Student: A loop phenylalanine on the target meets several side chains of a single binder helix. What are these proteins?

Tutor: The target is a DUF7296 family protein from Bacillota, paired with a 74-residue minibinder. All structures and effects on binding here are computed, reflecting a prediction model's view of the interface rather than measurement.

Student: The target sequence is: MDRTINTKFFTFRQNNSGGYFIINDYVARFVIIEARDANEAISKAIKITKNYSQSCPCCGKRWNLRVNDNDGTDEPMVFNTKIKEKEHKSDFGCETIIYYYNGQKEKLWYKSGN

The starting binder is: LEELLRRLGSPETIERFYRGLERMRAFLKREYHNRPDLSEEEKENYRERIRNYQKDIQETEEYLFKNFGYLPPQ

In silico complex, binder last:
């Protein structure tokens, strides 16, 4: 059993280009990737988001996939805040998807206005 | 922006403000794309205003999440 692999979580947020967020089984408002370093996280993020990208001259790219190693966190975070509503779900769809290093995927939902 | 959000106080009022920001950005995007007579200077003015709304939208989302634990639904 190898317990020496050190990973961090890297958070990517989509711009709501076109006035909406793309939310489905693969992407959400936030995509969090567990990886050994920023370059690995970026490589995975490119693959995950490539079919859900958009570029608009007036508002830019849907996905800004720029992170560095200092952006990695020990836990999944949104806006540099621990995800405290991890067990909570709402009818508004998935707001965050976490791609773990072992290949597992977790979808997290947040309640509206409450 | 943060001072204004603090004065709005409730998450419901802040979310209403957020929707207003979205509507303004959508209006500016429509004008940008639907006005063929815009000069390059006018186009840059639209892009700057759209960027400012996008920044305010993100800051408002961050405020709601940090202070009230949720994100505005789409």

What do Arg47His, Glu61Thr and Phe65Thr, all in helix 3, do?

Tutor: Predicted affinity decreases sharply. Originally, Arg47 lies against target Cys58, Glu61 forms salt bridges with target Arg13 and Arg29, and Phe65 covers target Val78, Phe79, Thr81 and Tyr110. The variant cannot be placed reliably, plausibly because threonine supplies neither charge nor a broad nonpolar face.

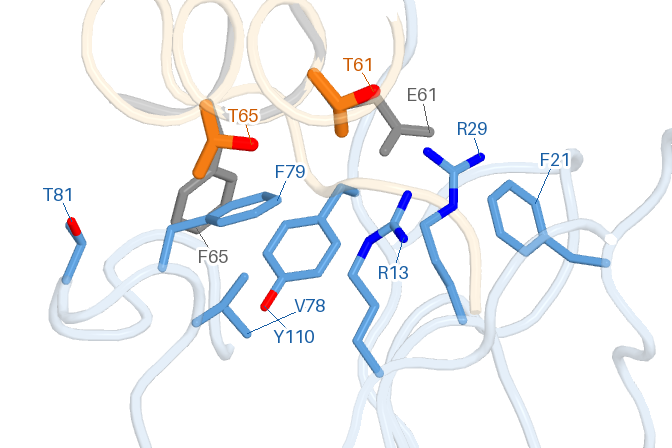
Phe65Thr and Glu61Thr, overlaid on the earlier pose near target Arg13, Arg29 and Phe79, with old side chains gray, new ones orange and target residues blue. Dashes in these pictures mark polar contacts in a single prediction; the text goes by what most predictions agree on, which may be fewer bonds.

Student: What about Arg25Met, Arg47Glu and Leu71Phe?

Tutor: This is a better predicted binder and becomes the running best. In helix 2, Met25 gives up arginine's hydrogen bonds to target Asn16, while position 47 moves from target Cys58 to Pro57. In the binder's tail loop, Phe71 keeps leucine's contacts with target Arg29, Phe30 and Tyr110, adding Phe79 and Glu95. The ring may fill that space better, though no mutation is isolated.

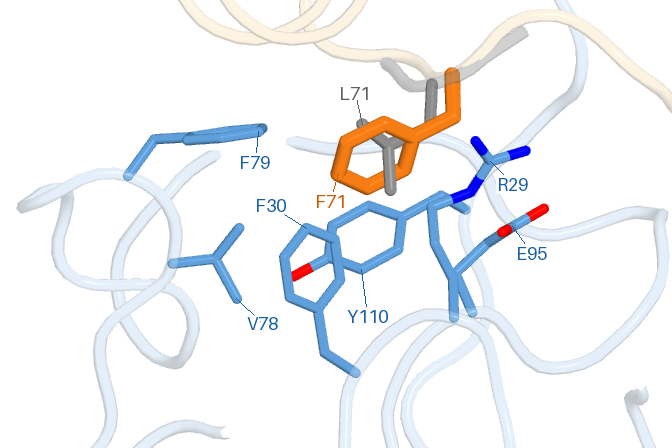
Leu71Phe among target Arg29, Phe30, Phe79, Glu95 and Tyr110.

Student: And Glu47Tyr with Phe71His?

Tutor: The pair underperforms badly in silico, with no dependable placement. Histidine is smaller and more polar, so it may suit the target aromatics around Phe71 poorly; replacing Glu47 beside target Pro57 could also matter.

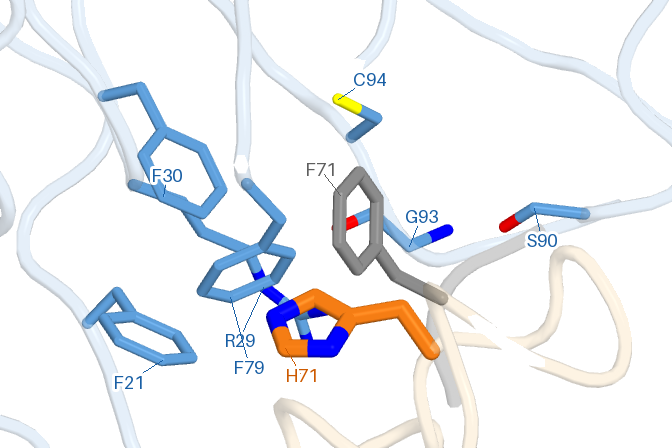
Phe71His with target Arg29, Phe30 and Phe79.

Student: How does Lys29Ile fare?

Tutor: Predicted affinity increases, and the mutation is carried forward. On helix 2, lysine touches target Cys59, whereas isoleucine also reaches Gly18 and Cys58. A branched hydrocarbon probably suits this cysteine-rich patch. Nearby, binder Gln54 gains a hydrogen bond to target Asn16.

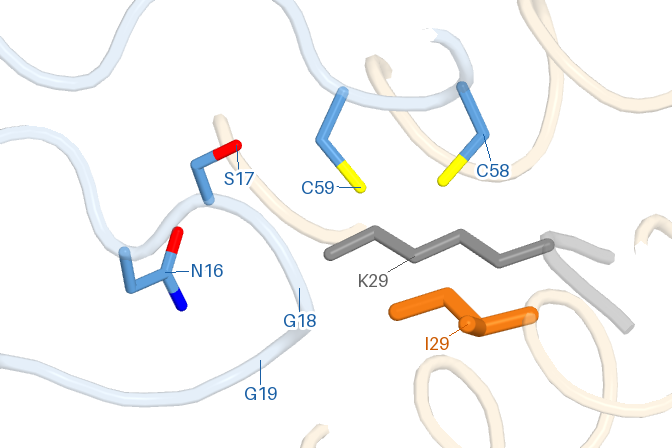
Lys29Ile beside target Gly18, Cys58 and Cys59.

Student: What happens with Glu47Arg, Tyr70His and Phe71Lys?

Tutor: The predicted effect is strongly negative. The binder shifts: position 47 stays on target Cys58, but His70 trades target Ser112 for His88 and Trp109, and Lys71 leaves the aromatic patch for target Lys89. Swapping a packed ring for a charge may dislodge the tail.

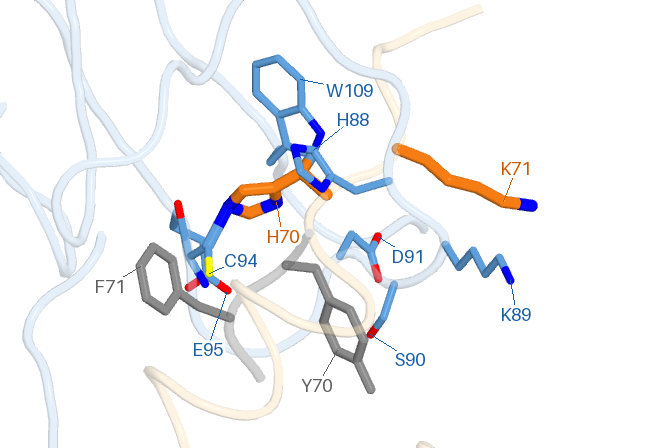
Tyr70His and Phe71Lys near target His88, Lys89 and Trp109, with the old binder overlaid on the new pose.

Student: And Phe65Tyr with Phe71Asp?

Tutor: That design is a far poorer predicted binder. In a shifted pose, Tyr65 keeps target Val78 and Thr81 but loses Tyr110, reaching His88 and Trp109 among others. Asp71 only grazes target Lys89. A short acid seems ill suited to the ring's former place beside target Phe30 and Glu95.

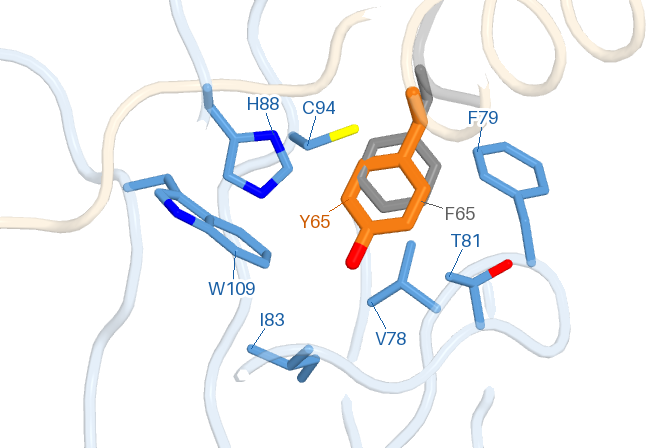
Phe65Tyr with target Val78, Phe79, His88 and Trp109.

Student: What do Glu47Met and Gln54Phe give?

Tutor: They are predicted to impair binding severely, and no trustworthy pose emerges. In the running best, Glu47 rests on target Cys58, and Gln54, in helix 3, hydrogen-bonds to target Asn16 and the Cys59 backbone. Phenylalanine's side chain cannot make those bonds, which may contribute.

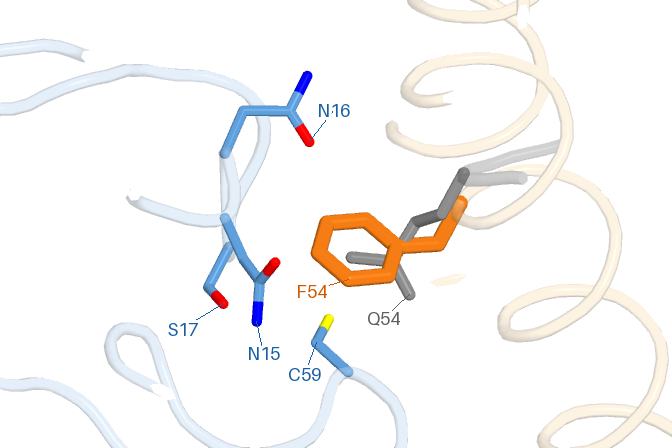
Gln54Phe near target Asn15, Asn16 and Cys59.

Student: How about Gln54Tyr with Phe65Lys?

Tutor: Predicted affinity falls steeply, and the binder's position is uncertain. Tyrosine may be too bulky for glutamine's polar niche, while lysine removes the ring lying on target Val78, Thr81 and Tyr110. Either could be responsible.

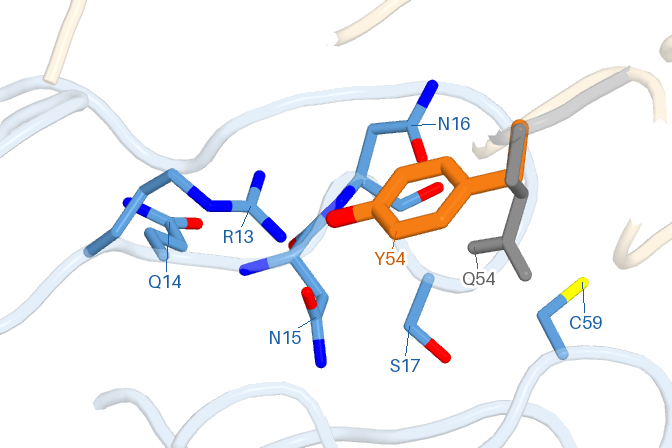
Gln54Tyr overlaid on the earlier pose, near target Asn15, Asn16 and Cys59.

Student: And Phe65Tyr alone?

Tutor: Predicted binding is about unchanged, so the running best keeps Phe65. Tyrosine retains the ring's contacts, adds target Phe79 and Lys84, and hydrogen-bonds to the target backbone at Lys82 and Lys84, without evident benefit. Its tolerance does suggest that Phe71Asp causes the loss when those mutations are paired.

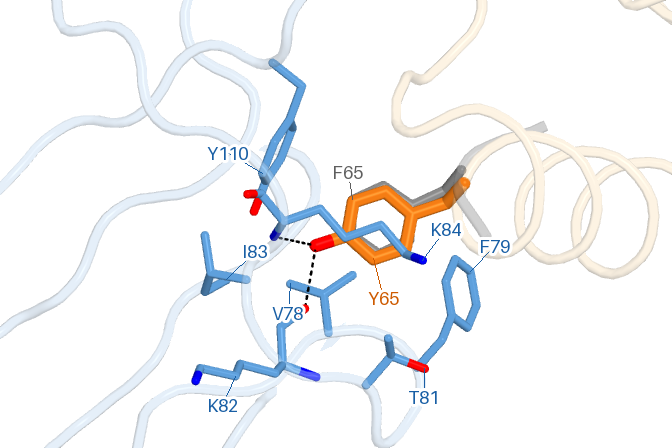
Phe65Tyr with target Phe79, Lys82, Lys84 and Tyr110.

Student: What about Tyr32Asn, Gln54Leu and Glu62Lys?

Tutor: This design greatly underperforms in silico and has no reliable pose. It replaces helix 2's Tyr32 on target Cys58, removes the hydrogen-bonding amide of Gln54, and reverses the charge of Glu62 beside target Phe79. Their shares cannot be separated.

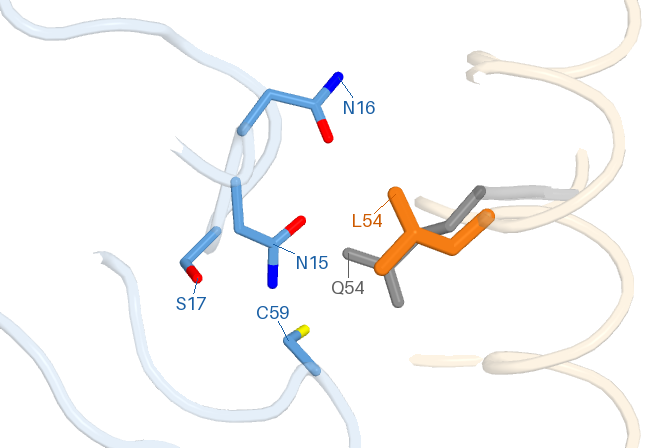
Gln54Leu beside target Asn15, Asn16 and Cys59.

Student: And Arg51Asn, Tyr70Thr and Gln74Ala?

Tutor: The predicted effect is negative. Position 51, in helix 3, loses its faint touch on target Cys58, and position 70 moves from target Ser112 to Phe92. Gln74 lies against target Phe21 and hydrogen-bonds to its backbone; Ala74 instead meets target Ile23 and makes a backbone hydrogen bond with target Glu95. The new tail contacts may not compensate for the old.

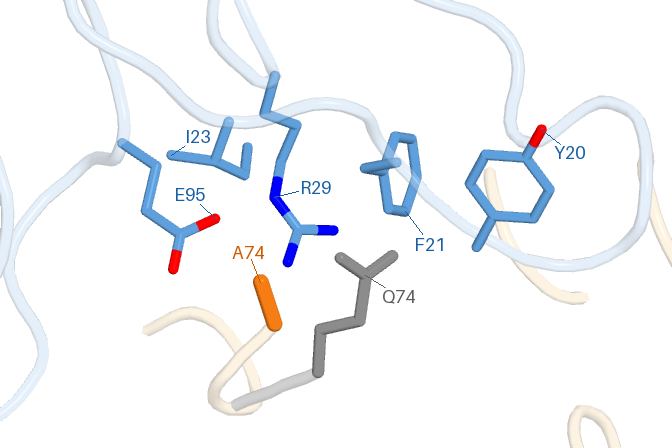
Gln74Ala with target Phe21, Ile23 and Glu95.

Student: What do Tyr46Ile and Phe65Tyr do?

Tutor: Together they are predicted to improve binding, and both join the running best. Tyr65 again adds target Phe79 and Lys84, hydrogen-bonding to the latter's backbone, and binder Ile50 regains target Cys59. Since Phe65Tyr alone is neutral, Tyr46Ile appears to matter, alone or in combination. Yet neither residue at this helix 3 position steadily touches the target, so direct contacts don't explain it.

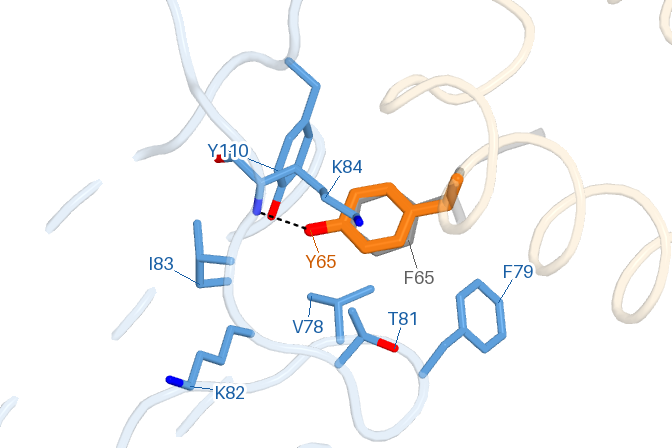
Phe65Tyr among target Val78, Phe79, Lys84 and Tyr110.

Student: How do Glu61Trp and Phe71Trp fare?

Tutor: They make a much poorer predicted binder. Trp61 still touches target Phe21 and Phe79 but forfeits the salt bridges to Arg13 and Arg29. Trp71 gains a hydrogen bond to target Glu95 and loses Phe79. Lost charge pairing is a likely cause, though added bulk may contribute.

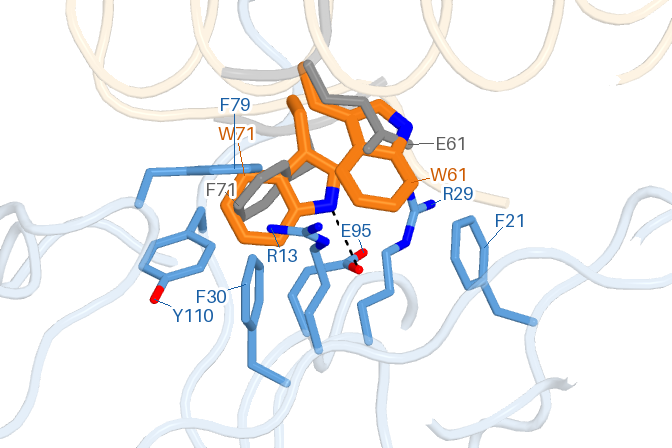
Phe71Trp and Glu61Trp with target Arg13, Arg29, Phe79 and Glu95.

Student: And Met25Arg with Phe71Asp?

Tutor: Predicted affinity decreases greatly, leaving no credible placement. Met25 otherwise sits on target Asn16 and Gly19. Arginine there is compatible with the starting pose, so suspicion falls mainly on Asp71, which removes the ring and could repel target Glu95.

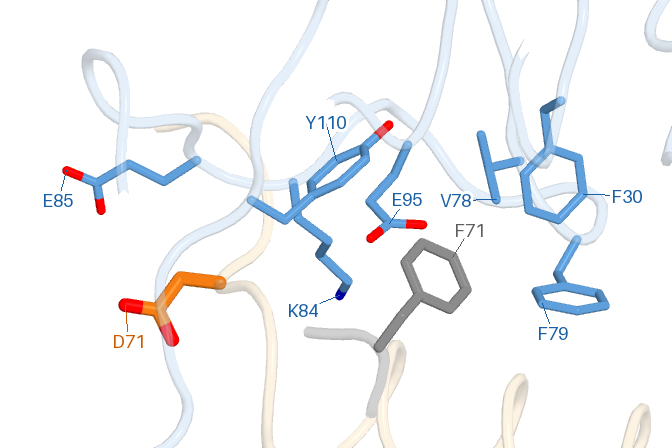
Phe71Asp overlaid on the earlier pose, near target Phe30, Phe79, Glu95 and Tyr110.

Student: What does Pro73Asp do?

Tutor: It is predicted to impair binding. This tail proline rests against target Phe92, which aspartate scarcely reaches. Proline probably offers both a nonpolar surface and useful stiffness.

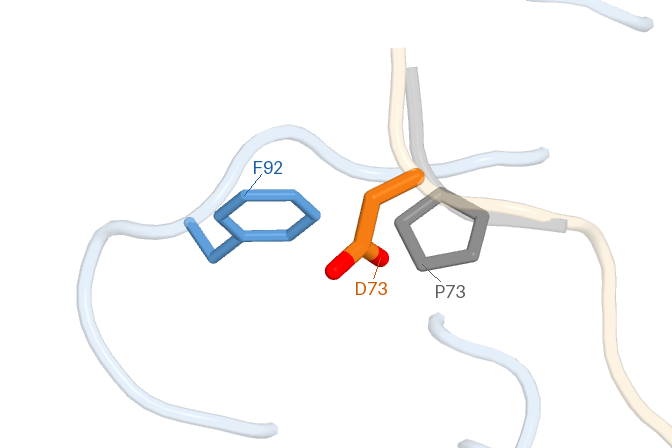
Pro73Asp beside target Phe92.

Student: And Ile29Gln with Glu47Leu?

Tutor: The design underperforms by a wide margin in silico. Gln29 keeps target Cys58 and Cys59 but loses Gly18, while Leu47 touches target Cys58 as glutamate does. Binder Met25 and Ile50 also lose target Asn16 and Cys59, respectively. A polar residue at 29 may loosen this cluster, although Leu47 could share the blame.

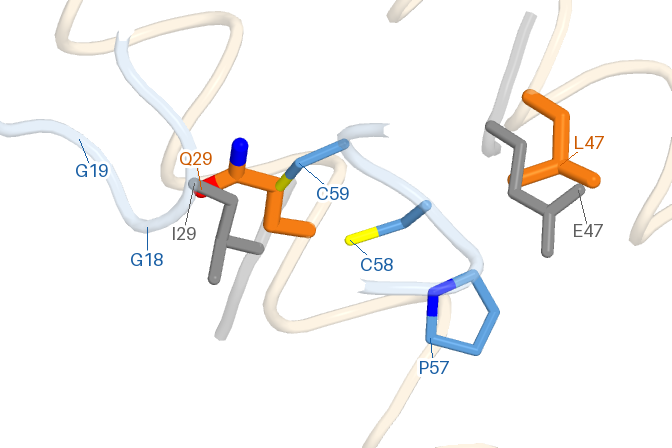
Ile29Gln and Glu47Leu near target Gly18, Cys58 and Cys59.

Student: Which design is best overall?

Tutor: The one carrying Arg25Met, Lys29Ile, Tyr46Ile, Arg47Glu, Phe65Tyr and Leu71Phe. It is a far better predicted binder than the start, with a confidently modelled interface.

Its sequence is: LEELLRRLGSPETIERFYRGLERMMAFLIREYHNRPDLSEEEKENIEERIRNYQKDIQETEEYLYKNFGYFPPQ

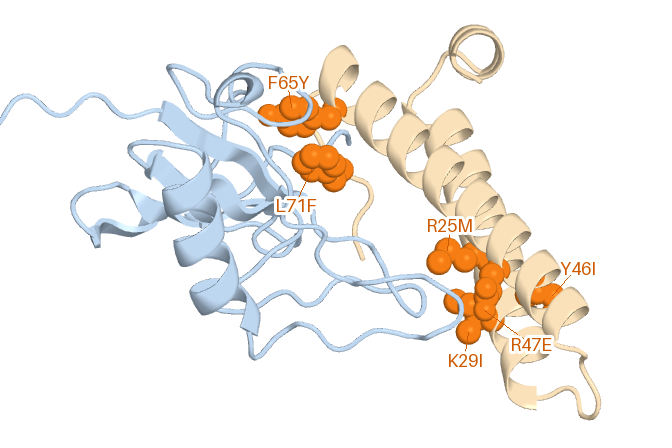
The whole final complex, with the target pale blue, the binder pale orange and side chains differing from the start as orange spheres.

Student: So what does this target want from a binder?

Tutor: The predictions favor nonpolar packing at both ends of the site, with polar contacts between. Single mutations support a branched hydrophobe at binder position 29, against target Gly18, Cys58 and Cys59, and proline at 73, against target Phe92.

Combined mutations point, less certainly, to phenylalanine at 71 among target Phe30, Phe79 and Tyr110, phenylalanine or tyrosine at 65, glutamate at 61 facing target Arg13 and Arg29, and glutamine at 54 hydrogen-bonding to target Asn16. Binder Met25, Ile46 and Glu47 accompany gains but are never isolated.

The predictions disfavor designs with charge or histidine at 71, threonine or lysine at 65, aromatics or leucine at 54, aspartate at 73, or no acid at 61.